Substitutions in a minibinder against Protein NEN4-like

The target is Protein NEN4-like from Pentapetalae, possibly a single domain of it.

Target sequence: METSTSGREGKAEIVFFDMETTVPNRGWKRFWVLEFGAIVVCPQKLVEIDSYSTLVRPKDLSVVSLKSGRCDGITRKVVANAPDFEDVADKIFSILNGRVWAGHNIRRFDCIRIKEAFAEIGKPAPQPAGMIDSLGVLTDKFGRRAGNMKMETLAAYFGLGQQKHRSLDDVRMNLEVLKHCATVLFLESSLPSALHGKWQLGSSTVMTRSRTNGKT

Starting binder sequence: MKKYGISPEQYKKVKKILKKAVRLFLNEKILRLLLDIVEDKLEKNGFSKKNFKDIEEILDEALKEKKSDDEFEDIEFDDDEMEFLSWLYDQ

This is the structural model for those sequences.
């Protein structure tokens, strides 16, 4: 999918976001947002420049008895005191609208949840300037060398610790995982090119004879 | 005083590559782990242990320069780094 930023000065900022939700059951066919977390990332330096997170109270608290497959620790009691989506919608809109959206599996999950939540309160949904779905990027460029494409597996592969299953922590981990993968791929592509130049110091094969004997 | 088995031009290229990787991470331990992953793959592609020793020594130099220099906080990405960002945006 094409995700090029515009040619305007000041490239669009990237927002990594993630949501914790209820899990549909046989009586409920919809996911309900329980937590939203986002970081705004400078596209030039790939560093976090802003953050926002909030719990969200669903209209019907009875749906909170179910969790997704993640251990987020978000209980009915905890969200009962949270703002509802309408209370935080303007803030979420301002963070998402016009930025490049990034996250793990967001094309197939988080984007849909955002549209559903804004439609429920009768407000237009924010529009992305582009989209980076880390699941798709990692599948295409990194493959299954870490085992699978779940965020917890990728984090473990790079020694980043356990996924905490809270939205803000998860998006920060997502950025770090992407940076690790990008660094590995960059080095794997760049070092062979630099090293296959003229290495030889009066010997037959550069690959078996390379050593540190020059100064810079 | 260290001597490398690579030309001054190759040294500059490798050092530039490693400095870009250093800009993404401040944690030396993490960068060494990532380099281990890379070296394992490069060994399967025919690179020798001597190449890896040179790379690791040049990384040590780049890390020393980072600690004495604030430029890592305000560095603008060049064309190679923009290729990475384009790859990242390619969904």
């Amino acid at each position: 999918m094409e995700t090029s930023t515009s040619g305007r000065e000041g490239k669009a900022e990237i927002v990594f976001f993630d949501m914790e939700t209820t899990v549909p059951n046989r009586g409920w066919k919809r996911f309900w947002v329980l937590e939203f977390g986002a970081i705004v990332v400078c596209p030039q330096k790939l560093v976090e420049i802003d953050s926002y997170s909030t719990l969200v109270r669903p209209k019907d608290l009875s749906v909170v008895s179910l969790k997704s497959g993640r251990c987020d620790g978000i209980t009915r009691k905890v969200v009962a005191n949270a703002p509802d989506f309408e209370d935080v919608a303007d803030k979420i809109f301002s963070i998402l609208n016009g930025r490049v959206w990034a996250g793990h599996n967001i094309r197939r999950f988080d984007c849909i949840r955002i549209k559903e939540a804004f439609a429920e309160i009768g407000k237009p949904a924010p529009q992305p300037a582009g989209m980076i779905d880390s699941l798709g990027v990692l599948t295409d460029k990194f493959g299954r060398r870490a085992g699978n494409m779940k965020m917890e597996t990728l984090a473990a592969y790079f020694g980043l610790g356990q996924q905490k299953h809270r939205s803000l922590d998860d998006v920060r981990m997502n950025l770090e995982v992407l940076k690790h993968c990008a660094t590995v791929l960059f080095l794997e592509s760049s070092l062979p090119s630099a090293l296959h130049g003229k290495w030889q110091l009066g010997s037959s094969t550069v690959m078996t004879r390379s050593r540190t004997n020059g100064k810079t | 005083m260290k001597k490398y088995g690579i030309s001054p031009e190759q040294y500059k290229k490798v050092k530039k590559i490693l400095k870009k990787a250093v800009r993404l991470f401040l944690n030396e331990k993490i960068l060494r782990l990532l380099l281990d992953i890379v070296e394992d793959k490069l060994e399967k592609n025919g690179f020798s242990k001597k190449n890896f020793k040179d790379i690791e020594e040049i990384l040590d130099e780049a890390l020393k320069e980072k600690k004495s220099d604030d430029e890592f906080e305000d560095i603008e990405f060049d064309d190679d780094e923009m290729e990475f960002l384009s790859w990242l945006y390619d969904q």

All structures and binding effects described here were computed, and only experiments could confirm them.

The first candidate changed binder Tyr11 to His, Ile17 to Pro, Lys50 to His and Tyr89 to Ser. Ile17, in the first helix, had rested against target Phe186, Ser190 and Leu191, and Tyr89 against target Ile14, while the other two had no steady contact. Predicted binding was much weaker than for the starting design. No reliable binding arrangement emerged. Proline may have disrupted the helix, though any of the substitutions could have contributed.

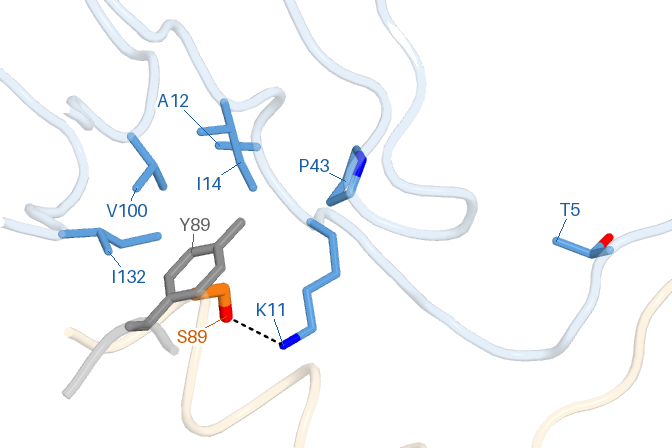
Binder Tyr89 to Ser near target Ile14 and Ile132, with the old side chain gray, the new one orange and target residues blue. In every panel, a dashed line is a polar contact in that particular model; the text follows the consensus of the predictions, so the two can differ.

Next, binder Asp80, a loop residue with no lasting target contact, was changed to Pro. This was predicted to stabilize the complex, and the candidate became the running best. The binder shifted on the target, but Pro80 made no steady contact either, so the contacts did not explain the gain. Proline may have usefully stiffened the loop.

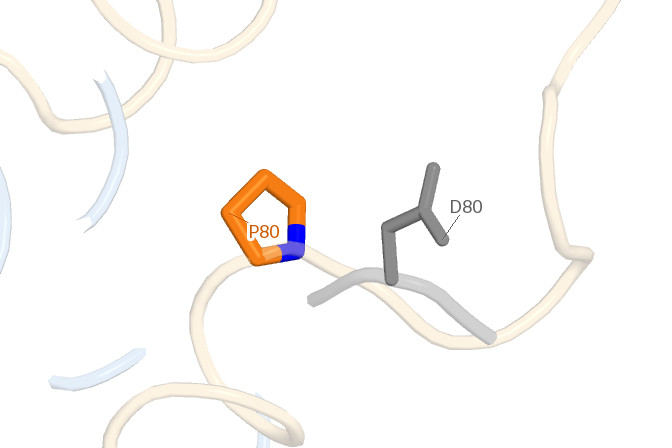
Binder Asp80 to Pro, with the old binder overlaid on the new pose and no target residue close enough to draw.

Binder Ile17 to Lys was then combined with Leu35 to Pro, Glu81 to Ile and Tyr89 to Asn. Ile17 still lay against target Phe186, Ser190 and Leu191, Leu35 grazed target Leu191, and the others now lacked stable contacts. The candidate scored far below the running best. It could not be placed with confidence; a charge on a largely nonpolar patch and a proline in the second helix were both plausible causes.

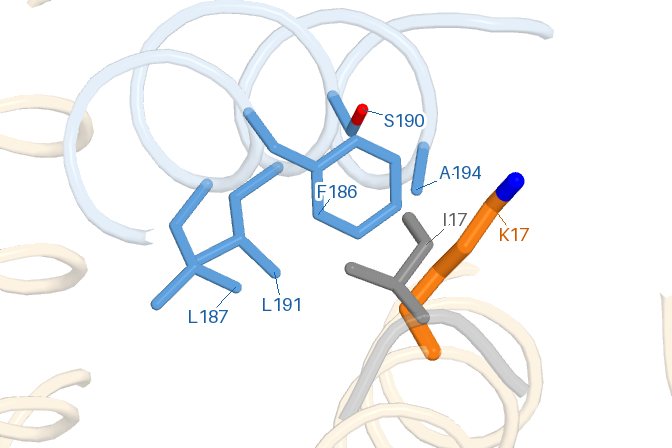
Binder Ile17 to Lys, overlaid on the earlier design's pose beside target Phe186, Ser190 and Leu191.

Another candidate changed binder Ile17 to Phe and Leu24 to Phe. The former occupied that same patch, and the latter only brushed target Thr183. The pair was predicted to weaken binding greatly. Again the binder's placement was uncertain. Both replacements were hydrophobic, so bulk or shape may have been the difficulty.

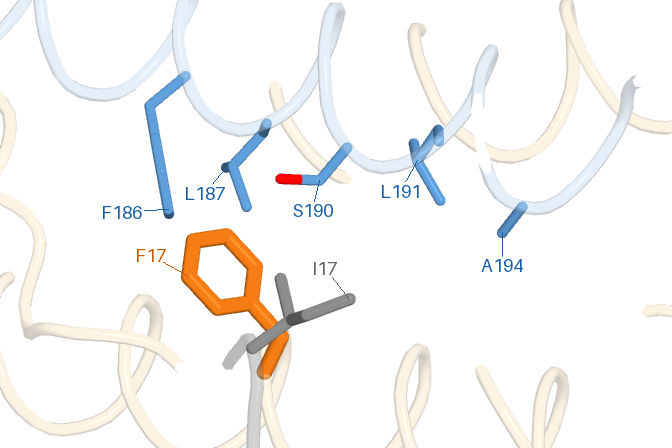
Binder Ile17 to Phe near target Phe186, Leu187 and Leu191.

Binder Lys20 to His, Leu34 to Val, Asp79 to Glu and Glu81 to Gln came together. Lys20 had touched target Phe186, and Leu34, in the second helix, had reached target Phe158, His180, Thr183 and Val184. The acidic loop residues had no steady partners. Predicted binding was weaker. His20 retained Phe186, but Val34 lost Phe158 and His180. The shorter valine probably filled this site less well, and new contacts from binder Phe84 and Tyr89 evidently did not compensate.

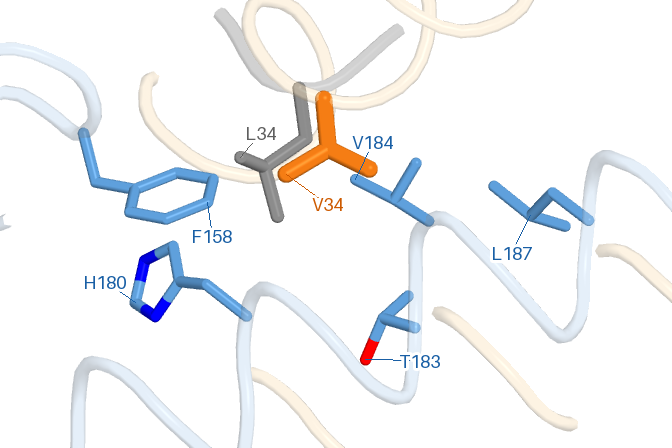
Binder Leu34 to Val among target Phe158, His180, Thr183 and Val184.

Binder Glu81, with no persistent target contact, was changed to Ala alone. Predicted binding was essentially unchanged, and the running best was kept. Alanine found no partner either, suggesting that this loop side chain mattered little.

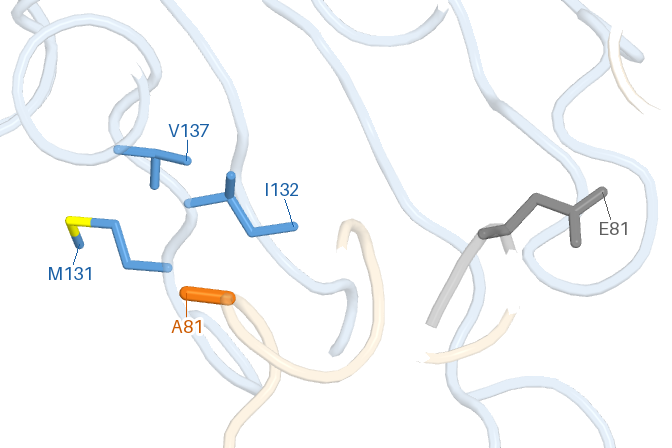
Binder Glu81 to Ala near target Met131, Ile132 and Val137, with the old binder overlaid on the new pose.

The following candidate changed binder Gln10 to Thr, Lys13 to Leu, Val38 to Tyr and Leu88 to Val. Gln10 had hydrogen-bonded to the backbone of target Leu195, and Lys13 had touched target Ala194. Val38 had nestled against target Val184, Leu187 and Glu188, while Leu88 skimmed target Leu178. The set was predicted to destabilize the complex severely. No dependable pose was found. Tyrosine may have crowded the space that suited valine, or threonine may have fallen short of the hydrogen bond.

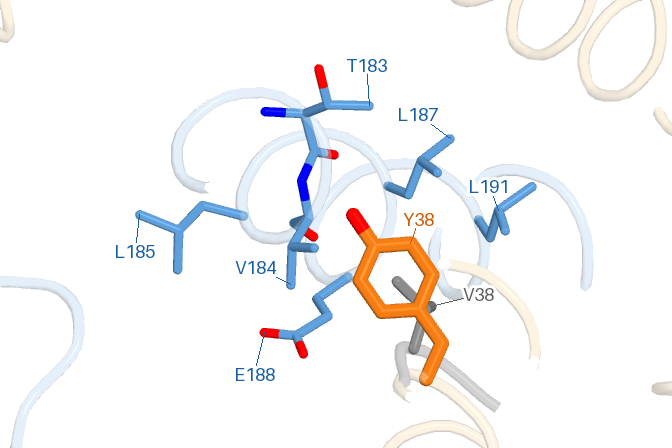
Binder Val38 to Tyr, overlaid on the earlier design's pose beside target Val184, Leu187 and Glu188.

Binder Ile30 to Ser was paired with Glu76 to Leu. Ile30, in the second helix, had leaned on target His180, and Glu76 sat in a loop without a steady contact. This candidate scored above the running best and replaced it. Ser30 only grazed His180 and Leu76 found no regular partner, but the binder moved, bringing its Leu85 against target Leu46. The gain may have come from that repositioning and could not be assigned to either substitution.

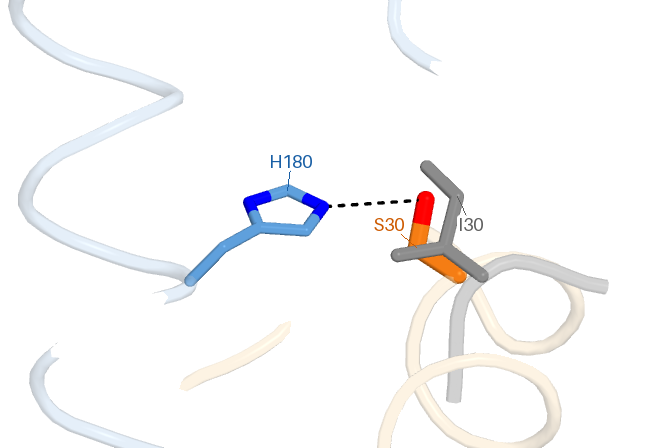
Binder Ile30 to Ser beside target His180.

Then came binder Leu33 to Arg, Lys41 to Arg, Phe84 to Leu and Leu88 to Tyr. In the second helix, Leu33 had lightly touched target Phe158 and Gly159, and Lys41 had contacted target Glu188 near the like-charged target Arg145. In the fourth helix, Phe84 had met target Ala182, and Leu88 target Ile132, Val137 and Leu178. Predicted binding was stronger, and all four substitutions were carried forward.

Arg33 hydrogen-bonded to the backbone of target Tyr157 and Phe158, while Arg41 formed a salt bridge with Glu188 despite remaining near Arg145. Leu84 kept Ala182, Tyr88 lay against target Ile14 and Ile132, and binder Leu24 gained target Leu46 and Lys179. Arginine's long reach and hydrogen-bond donors plausibly suited these polar groups, although no substitution was tested alone.

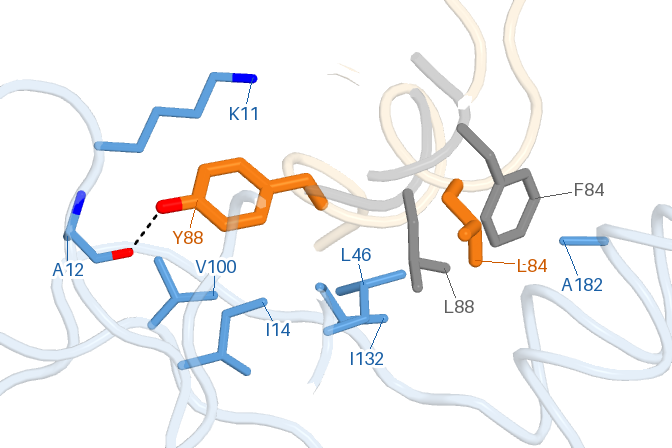
Binder Leu88 to Tyr and Phe84 to Leu near target Ile14, Ile132 and Ala182.

Binder Ile37, which sat in the second helix against target Tyr157, Phe158 and Val184, was changed to His. The substitution was predicted to weaken binding. His37 hydrogen-bonded to the Tyr157 backbone but lost Phe158 and Val184, and binder Arg33 lost its backbone hydrogen bonds. The new bond apparently could not repay the lost nonpolar packing and the disturbance to its neighbor.

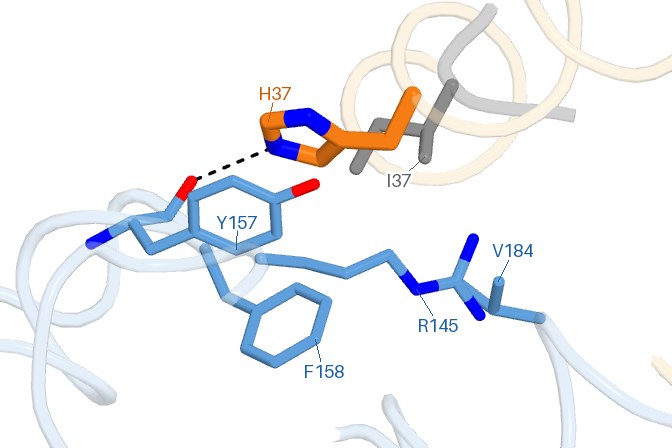
Binder Ile37 to His beside target Tyr157, Phe158 and Val184.

A further candidate changed binder Ser7 to Thr, Gln10 to Leu, Phe77 to Met and Leu85 to Met. Gln10 had supplied its hydrogen bond to target Leu195, Leu85 now just reached target Lys11, and the others had no steady contact. It scored well below the running best. Leu10 touched Leu195 without the hydrogen bond, and binder Lys13 and Val14 lost target Ala194 and Leu191, respectively. Removing the polar anchor may have loosened the first helix.

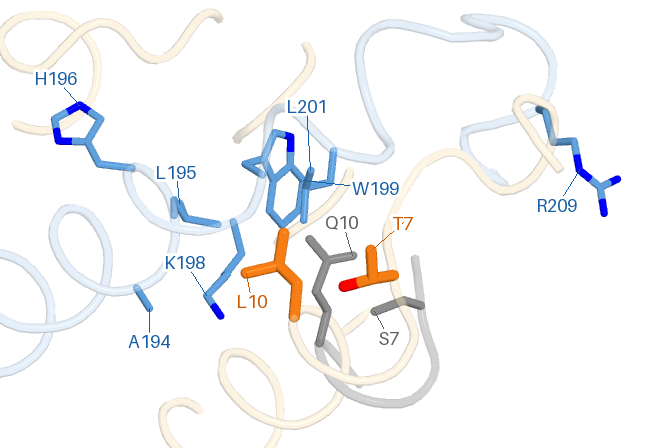
Binder Gln10 to Leu and Ser7 to Thr near target Ala194, Leu195 and His196.

Binder Leu24 to Tyr was combined with Ile37 to Lys. Leu24 had contacted target Leu46 and Lys179, and Ile37 target Tyr157, Phe158 and Val184. Predicted binding was much weaker. Tyr24 kept only Lys179. Like histidine, Lys37 bonded to the Tyr157 backbone and gave up Phe158 and Val184, while binder Arg33 lost its bond to Tyr157. This again suggested that position 37 favored a nonpolar side chain.

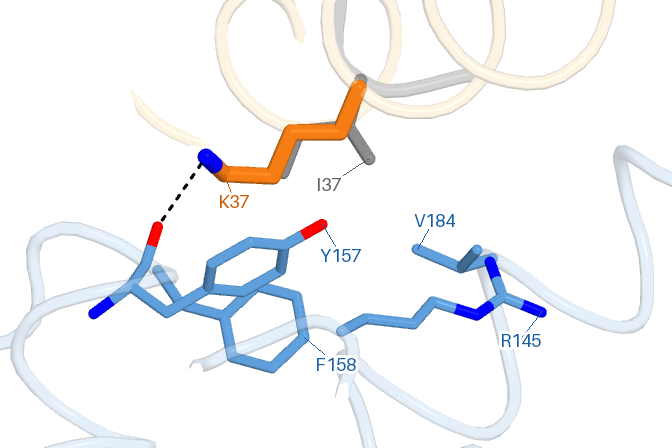
Binder Ile37 to Lys near target Arg145, Tyr157 and Phe158.

Binder Leu24, against target Leu46 and Lys179, was also changed to Tyr by itself. This was predicted to destabilize the complex, though less than the preceding pair. Tyr24 made only glancing contact with target Leu46 and Thr183, so its larger, hydroxyl-bearing ring probably fitted less well than leucine.

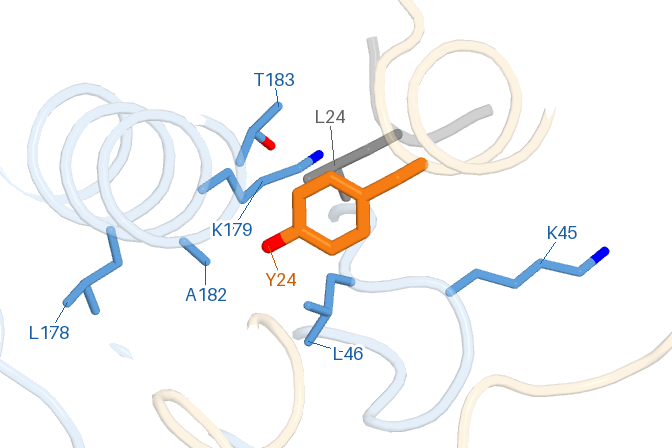
Binder Leu24 to Tyr near target Leu46, Lys179 and Thr183.

Binder Leu24 to Phe was tried with Leu42 to Ile, Phe47 to Trp and Lys50 to Arg. Leu24 had the same partners as before, Leu42 and the loop residue Phe47 both touched target Pro192, and Lys50 had no steady contact. The candidate scored below the running best. Phe24 preserved leucine's contacts, and Ile42 drew back from Pro192. Trp47 spread across target Leu191, Pro192, Leu195, His196 and Trp199, hydrogen-bonding to His196. With so much contact gained, the decline had no clear explanation.

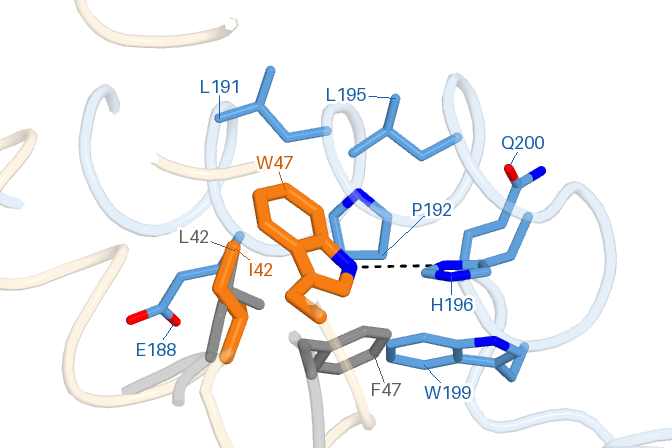
Binder Phe47 to Trp and Leu42 to Ile near target Pro192, His196 and Trp199.

Binder Ile6 to Val, Ser7 to Glu, Lys20 to Trp and Gln91 to Met formed another candidate. Ile6 had touched target Leu195, Lys20 target Phe186, and Ser7 nothing consistently. The terminal Gln91 had made backbone hydrogen bonds with target Arg107 and Met131. The combination was predicted to weaken binding sharply. Val6 lost Leu195, Trp20 stayed on Phe186, and Met91 touched Met131 with neither hydrogen bond. Binder Ile17 and Leu24 also lost target Leu191 and Leu46, respectively, suggesting that both ends of the binder had loosened.

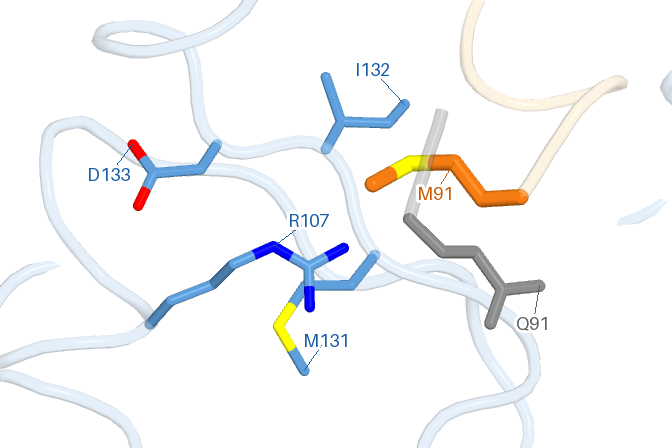
Binder Gln91 to Met near target Arg107 and Met131, with the old binder overlaid on the new pose.

The best design overall carried Ile30 to Ser, Leu33 to Arg, Lys41 to Arg, Glu76 to Leu, Asp80 to Pro, Phe84 to Leu and Leu88 to Tyr. Its predicted binding was much stronger than that of the start, and its interface was modelled with confidence.

Final binder sequence: MKKYGISPEQYKKVKKILKKAVRLFLNEKSLRRLLDIVEDRLEKNGFSKKNFKDIEEILDEALKEKKSDDEFEDILFDDPEMELLSWYYDQ

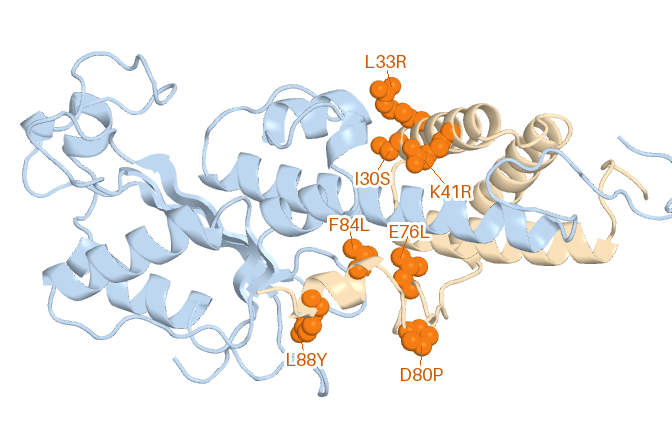
The whole final complex, with the target pale blue, the binder pale orange and side chains differing from the start as orange spheres.

The predictions favored aliphatic side chains along the target helix spanning Lys179 to Leu191, supplied by binder Ile17, Leu24, Leu34, Ile37 and Val38. Binder Phe25 joined them, while Leu84, Trp87 and Tyr88 covered the surface around target Ala182, Val137 and Ile132. The favored polar anchors were binder Gln10 and Arg33 against target backbone, Arg41 beside target Glu188, and the backbone of binder Gln91. Proline helped at binder loop position 80.

The clearest things to avoid, from single substitutions, were histidine at binder position 37 and tyrosine at 24. Combined substitutions also argued, less directly, against replacing binder Ile17 or Gln10, shortening Leu34, enlarging Val38, putting lysine at 37 or placing proline within a helix.